A binder for this site has to cover hydrophobic side chains that sit among charged and polar ones, without leaving a polar group cut off from water and short of a partner. The target is a cytosolic protein from Klebsiella, possibly a single domain of it, and the binder is a nanobody (VHH) of 125 residues. Nothing here is measured: the structures are models, and every statement about binding comes from a computed assessment of the interface.

Target sequence: MGPVGITRKWDSFRLSDGRKNIVKIEFNDQGSVSVITVTSTVFEFRRHNRAIDVALFLTPEITSQSSGFFIMKTILSGKTHHALRAYKHLIREAKQ

Starting nanobody: EVQLLESGGGLVQPGGSLRLSCAASGRTSNIKVMGWFRQAPGKGREFVATIYSASGVTYYGDSVKGRFTISRDNSKNTAYLQMNSLRAEDTAVYYCAAQINRGGNARSEETYDYWGQGTQVTVSS

The two are predicted to dock like this:
């Protein structure tokens, strides 16, 4: 391992209807802090926004930032144990 | 900027109902969360209800679940709080609040960017 630090654990969840991806949720464990990225097309805005809003309410310790027009992307971040709880909420809400 | 104006407060008997309104004006497209808080005499502000603009998801404080309903009419930029089965302990000044950034603790008053002036609700025989 040269000057690059140890890569932290990565996990992902992808909801698909067999032909296209509906939502992708990626978890990047950076140690004390972790980052979650939720990506979807604009056609899934209800699912995307519901998942984000539920996760934010149930894990009030994390923050989020959204961007994109045709491809919606929301980044959630915070202390790792809070981010893990948010990740579970995001997956549950994305499936509904 | 956003301005919030509450209305609909008043005097009502126990068991009665009231509907509060919060009309938003200004740059209302920036509003991501609307909420209601209340403050009884000698107490701090208590979270009552919140609604997320993008999803329509709602949440309630434990003391009002099942009795109060928050809703929003986006065409009028107005949030409503339907209060049913009112009790003496619901007596308070009710405040409407708004967040312009999605994020932060919607139960916590310090995360709300704009506030109305408040409307008095009194539940009394």
């Amino acid at each position: 391992m040269g000057p690059v630090g140890i890569t932290r654990k990565w996990d992902s969840f992808r909801l698909s209807d067999g032909r296209k991806n509906i939502v992708k949720i990626e978890f990047n464990d950076q140690g004390s802090v972790s980052v979650i990225t939720v990506t979807s097309t604009v056609f899934e805005f209800r699912r995307h926004n519901r998942a984000i809003d539920v996760a934010l309410f149930l894990t009030p310790e994390i923050t989020s930032q959204s961007s994109g027009f045709f491809i919606m992307k929301t980044i959630l971040s915070g202390k790792t144990h809070h981010a893990l709880r948010a990740y579970k909420h995001l997956i549950r809400e994305a499936k509904q | 900027e956003v301005q919030l104006l509450e209305s609909g407060g008043g005097l009502v008997q126990p068991g009665g109902s009231l509907r509060l309104s919060c009309a938003a004006s200004g740059r209302t497209s920036n509003i991501k969360v609307m909420g209601w808080f209340r403050q009884a005499p000698g107490k701090g502000r208590e979270f009552v209800a919140t609604i997320y603009s993008a999803s329509g998801v709602t949440y309630y404080g434990d003391s009002v679940k099942g009795r109060f309903t928050i809703s929003r009419d986006n065409s009028k930029n107005t949030a409503y709080l339907q209060m049913n089965s009112l009790r003496a302990e619901d007596t308070a000044v009710y405040y409407c609040a708004a967040q312009i950034n999605r994020g932060g603790n919607a139960r916590s008053e310090e995360t709300y960017d704009y506030w109305g002036q408040g409307t008095q609700v009194t539940v009394s025989s």

Residues are numbered sequentially along each chain, with no antibody numbering scheme. The site is mainly a helical stretch of the target carrying N49, R50, I52, D53, V54, L56 and F57, together with P60 in a loop and S64 and S66 in a strand. The starting nanobody meets the helix with CDR2 residues T50, Y52, A54, S55, V57 and Y59, while R102, N105, A106 and R107 of CDR3 reach the helix, loop and strand. Each variant is built on, and compared with, the best design so far, called the parent sequence.

The mutation R102F, in CDR3, is predicted to weaken binding greatly. In the parent sequence, the arginine lies against target I52, D53 and L56, forms a salt bridge with D53 and hydrogen bonds to S66. Phenylalanine could cover hydrophobic surface but can make neither polar interaction, which may explain the loss. The variant cannot be placed reliably on the target, so its own contacts are unknown.

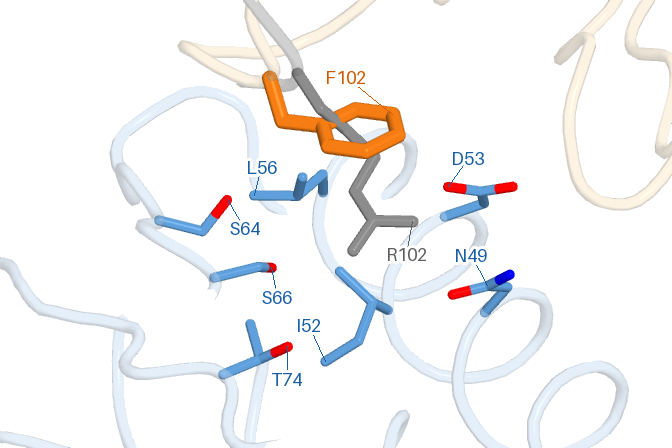
R102F is shown with target N49, I52, D53, L56, S64 and S66, with the old side chain in gray, the new one in orange and target residues in blue. These views use one predicted model apiece and draw its polar contacts as dashes; a bond that most other predictions lack is treated as absent in the text.

With N30R in CDR1 and E109P in CDR3, the design ranks higher. Neither position touches the target consistently, before or after, so the contacts do not explain the gain. The pair makes the nanobody more positive, and proline restricts the backbone, but any effect of charge or loop shape is conjecture, and neither mutation can be credited alone. Both are carried forward in the new parent sequence.

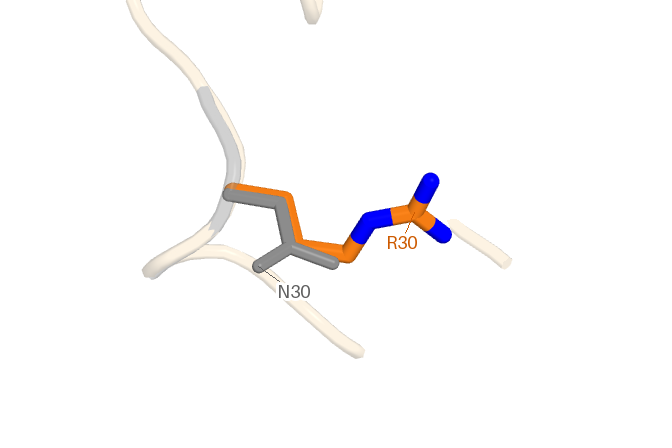
N30R is shown, with no target residue near enough to be drawn.

R107Y, in CDR3, sends computed binding sharply down. The arginine rests on target F57 and hydrogen bonds to its backbone. Tyrosine keeps the packing but not the bond, and binder R102 also loses a hydrogen bond that it makes to target N49 in the parent sequence. A bulky, rigid ring may be hard to fit here without disturbing the rest of CDR3.

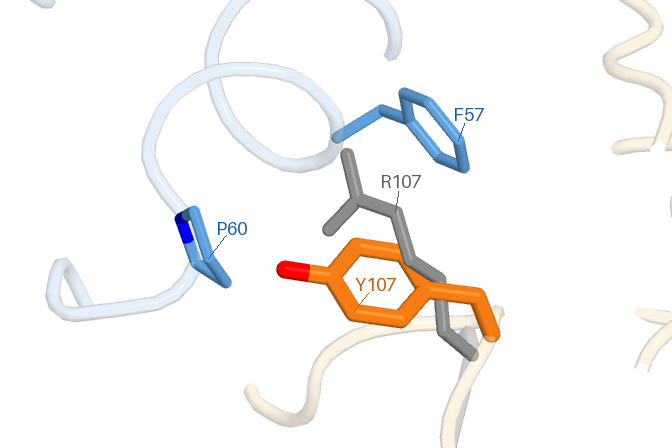
R107Y is shown beside target F57 and P60.

The CDR2 mutation S55P is predicted to destabilize the complex severely. The serine nestles against target N49, R50 and D53, and it hydrogen bonds to D53 through both its hydroxyl and its backbone. Proline has neither a hydroxyl nor a backbone NH, and it constrains the turn as well. The modelling finds no dependable binding position for this variant, consistent with the loss of an anchor on the target's carboxylate.

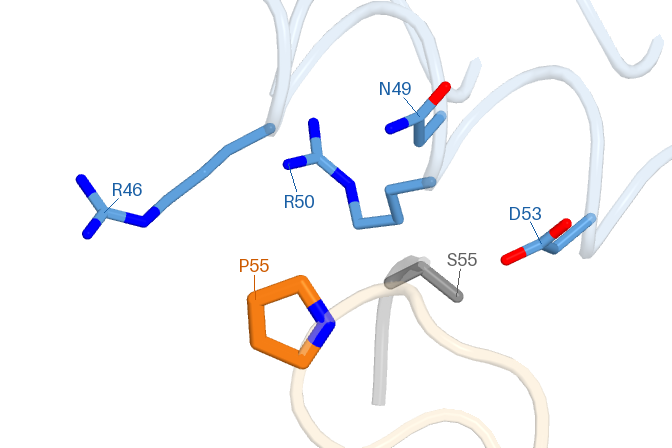
S55P is shown with target R46, N49, R50 and D53.

Combining S55D with the CDR3 mutation G103S gives a variant that ranks far lower. Aspartate replaces a hydrogen bond donor to target D53 with a like charge, which would be expected to repel it. Binder G103 only grazes target L56, P60 and I62, though a serine there could alter the loop's shape. Again no trustworthy arrangement of the complex emerges. Repulsion is a plausible cause, but the effects of the two mutations cannot be separated.

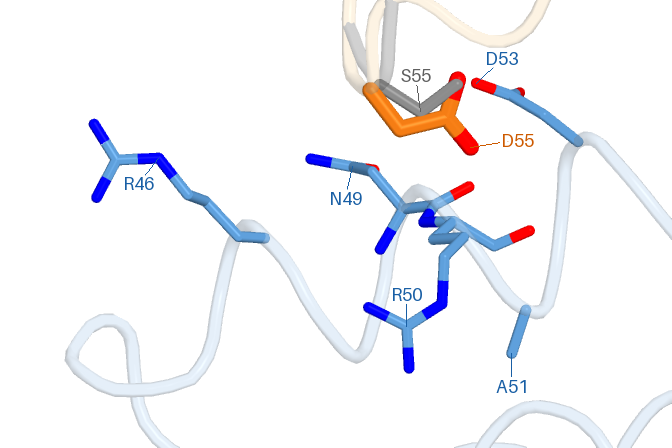
S55D is shown near target N49, R50 and D53, with the variant superimposed on the pose of the parent sequence.

Y59F, in CDR2, is predicted to strengthen binding. The tyrosine packs against target F57, whereas phenylalanine contacts both F57 and V54. Elsewhere, binder R102 gains a hydrogen bond to the backbone of target N49. The tyrosine hydroxyl has no hydrogen bond partner on the target, so removing it probably lets the ring settle more comfortably on this hydrophobic patch. F59 joins R30 and P109 in the parent sequence.

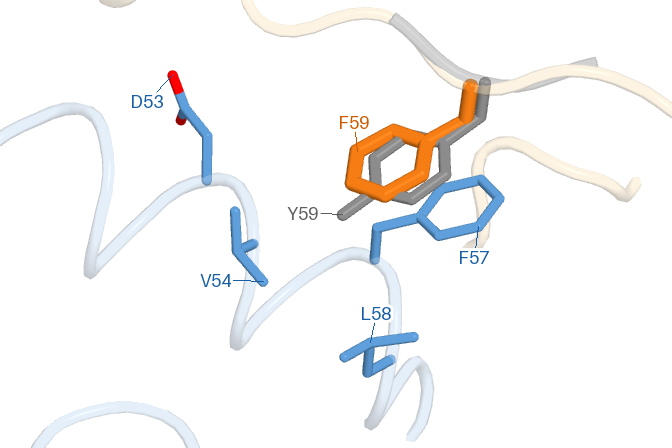
Y59F is shown with target D53, V54, F57 and L58.

Computed binding falls steeply with R102Y. In the current parent sequence, the arginine hydrogen bonds to the side chain and backbone of target N49 and to S66, pairs with the charge of D53, and lies along I52 and L56. Tyrosine manages a hydrogen bond to D53 and contact with L56, and loses the rest. A neutral hydroxyl appears to be a poor substitute for a guanidinium group, which carries a charge and donates hydrogen bonds in several directions.

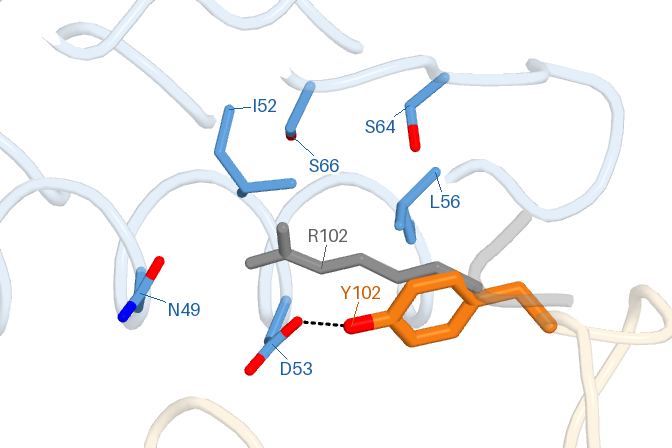
R102Y is shown with target N49, I52, D53, L56, S64 and S66.

The variant carrying A54N and F59Y, both in CDR2, ranks lower. Asparagine at binder position 54 touches target N49 just as alanine does, without adding a hydrogen bond. The restored tyrosine keeps target F57 but gives up V54, and binder R102 loses its hydrogen bonds to N49. Since this undoes a favorable mutation, F59Y could account for the decline, and the effect of A54N itself remains unknown.

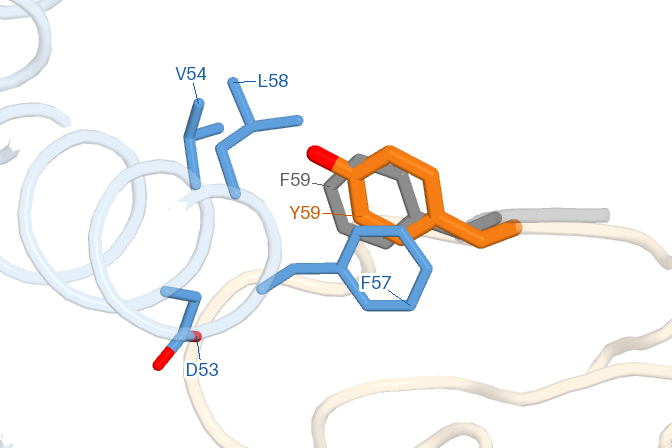
F59Y is shown with target D53, V54, F57 and L58.

R107V leaves computed binding about the same. Valine still packs against target F57, although it cannot make the arginine's hydrogen bond to that residue's backbone, and binder R102 loses its bond to the N49 backbone. Neither bond therefore seems essential, nor does a positive charge at binder position 107. This suggests that the trouble with tyrosine lies more in its size or shape than in the missing bond. With no gain from valine, the parent sequence keeps R107.

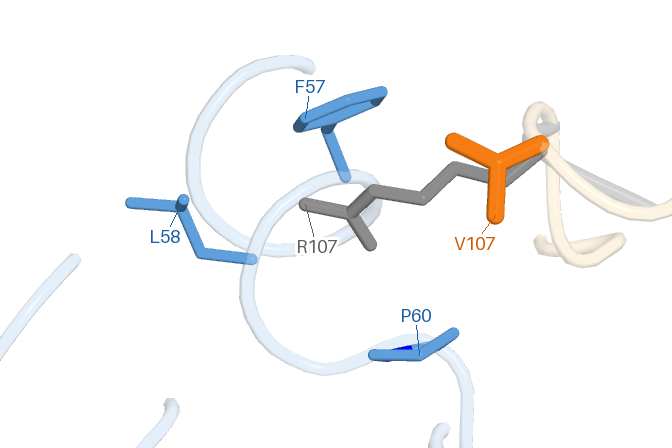
R107V is shown beside target F57, L58 and P60.

Together, Y52F in CDR2 and R107G are predicted to weaken binding substantially. Binder Y52 lies against target D53 and F57, but in this variant the phenylalanine retains only D53. Glycine at position 107 scarcely reaches F57 and makes no hydrogen bond to it. The target's aromatic ring thus loses cover from both CDR2 and CDR3, a reasonable explanation for the drop, although the share due to each mutation is unresolved.

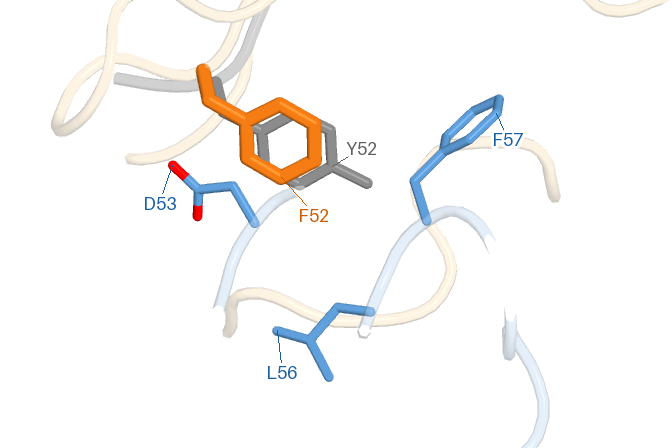
Y52F is shown with target D53, L56 and F57.

G103W paired with R107K ranks much lower. Despite its bulk, tryptophan only brushes target P60 and I62, whereas the glycine also skims L56, T63 and S64. Lysine keeps the packing on target F57 without the backbone hydrogen bond, and the neighboring binder R102 loses its bonds to N49. Because valine is tolerated at position 107, suspicion falls on the tryptophan, which may distort the loop beside R102, but neither mutation is tested alone.

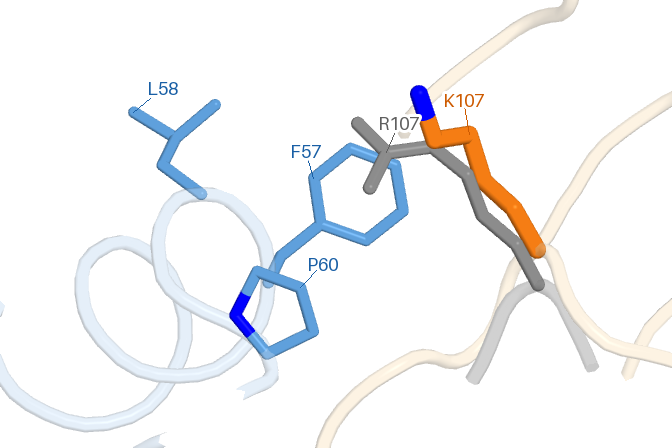
R107K is shown beside target F57, L58 and P60.

With Q99R, near the base of CDR3, computed binding goes up. Neither glutamine nor arginine makes lasting contact with the target at this position. The model even loses the hydrogen bonds from binder R102 to the target N49 backbone and from binder R107 to the target F57 backbone, so the contacts offer no explanation for the improvement. An indirect effect on loop shape or overall charge is possible. R99 is added to the parent sequence.

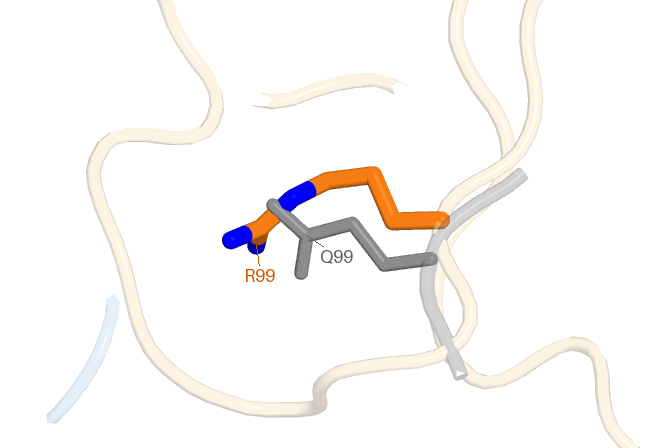
Q99R is shown, with no target residue within drawing range.

R102T is predicted to destabilize the complex. The short threonine makes only glancing contact with target L56 and S64, giving up the salt bridge to D53, the hydrogen bonds to N49 and S66, and the packing on I52. The penalty is milder than those seen for phenylalanine and tyrosine, albeit against a different parent sequence. One reading is that a small residue merely forfeits the arginine's interactions, while a ring also fits poorly.

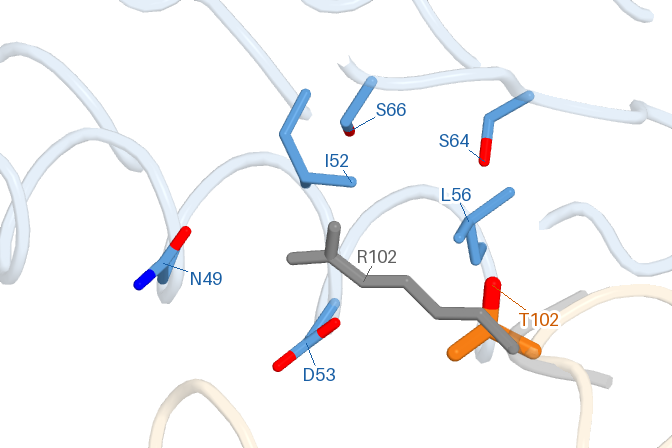
R102T is shown with target N49, I52, D53, L56, S64 and S66.

For the CDR2 pair V57N and F59Y, computed binding goes down. Binder V57 sits at the fringe of target D53 and V54, and asparagine in its place gains a hydrogen bond to the backbone of target R50. However, tyrosine at position 59 again loses target V54, binder T50 comes away from target F57, and binder S55 no longer packs against target R50. The new bond seems not to make up for the looser packing, though V57N cannot be judged apart from the reversion.

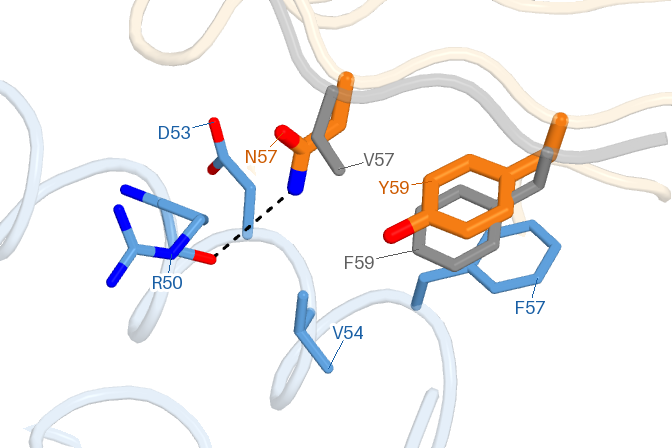
F59Y and V57N are shown with target R50, D53, V54 and F57.

Y52F combined with R102H is predicted to weaken binding by a wide margin. Phenylalanine here preserves the tyrosine's contacts with target D53 and F57. Histidine hydrogen bonds to D53 and touches L56, much as tyrosine does at position 102, but lacks the salt bridge and the contacts with N49, I52 and S66. Being shorter and mostly uncharged, it is an unlikely replacement for arginine, although Y52F may contribute to the loss as well.

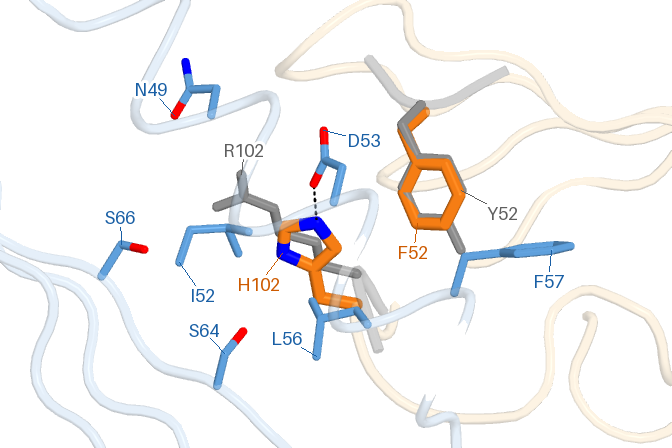
R102H and Y52F are shown with target N49, I52, D53, L56, F57, S64 and S66.

S55Y ranks far below the parent sequence. The tyrosine reaches target F45, R46 and N49 and hydrogen bonds to N49, but the serine's bonds to D53 disappear. Its surroundings shift too: binder V57 now packs against D53 and binder R102 bonds to the N49 backbone, while binder A54 leaves N49 and R102 leaves S66. These new contacts apparently cannot replace a small residue's close hold on D53, a reading that also fits the proline and aspartate variants.

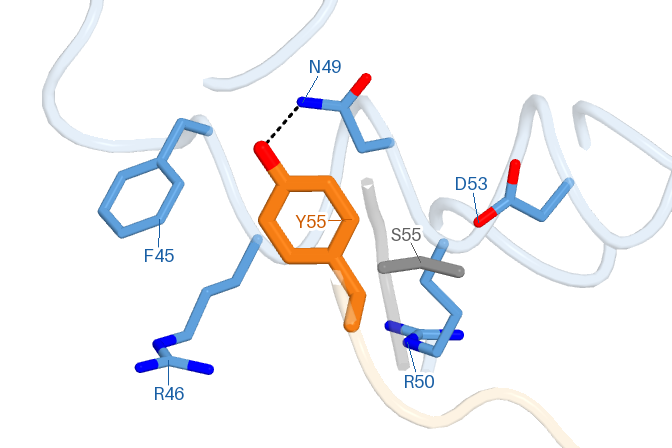
S55Y is shown with target F45, R46, N49, R50 and D53.

Y52F together with F59Y is predicted to destabilize the complex strongly. Binder position 52 still contacts target D53 and F57, while position 59 loses target V54. The other variants containing F59Y decline less, and every variant containing Y52F declines greatly, which suggests that the Y52 hydroxyl matters. The contacts do not show why, as it makes no hydrogen bond to the target in the models, and Y52F is never tested alone.

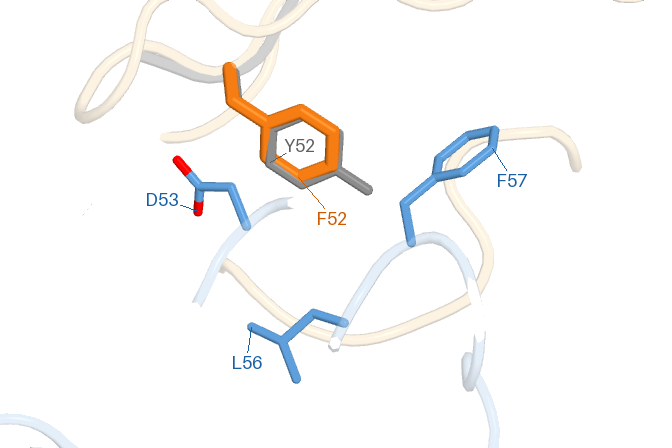
Y52F is shown next to target D53, L56 and F57.

The best design overall carries N30R, Y59F, Q99R and E109P. It ranks far above the starting nanobody, and its interface is predicted with confidence.

Final nanobody: EVQLLESGGGLVQPGGSLRLSCAASGRTSRIKVMGWFRQAPGKGREFVATIYSASGVTFYGDSVKGRFTISRDNSKNTAYLQMNSLRAEDTAVYYCAARINRGGNARSPETYDYWGQGTQVTVSS

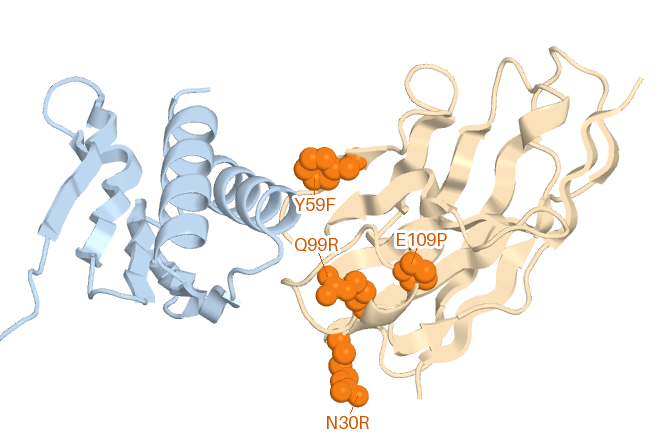
The whole final complex is shown with the target in pale blue, the binder in pale orange and the side chains that differ from the start as orange spheres.

The predictions favor a binder that satisfies target D53 and covers target F57. Around D53, they call for a small hydrogen bond donor at binder position 55, namely serine, and a long cationic side chain at 102, namely arginine, which also reaches target N49, I52, L56 and S66. Around F57, they favor close packing by the binder's framework F47 and by T50, Y52, F59, A106 and R107. Position 59 does better with phenylalanine, which also covers target V54, position 52 is best left as tyrosine, and position 107 accepts arginine or valine. Binder A54 and N105 complete the edges at target N49 and P60.

The models disfavor rings or a short side chain at binder position 102, proline or tyrosine at 55, and tyrosine at 107. On weaker evidence from paired mutations, they also argue against an acid at 55, glycine at 107 and replacing G103. Away from the interface, they favor R99 and the pair R30 and P109, for reasons the contacts do not reveal.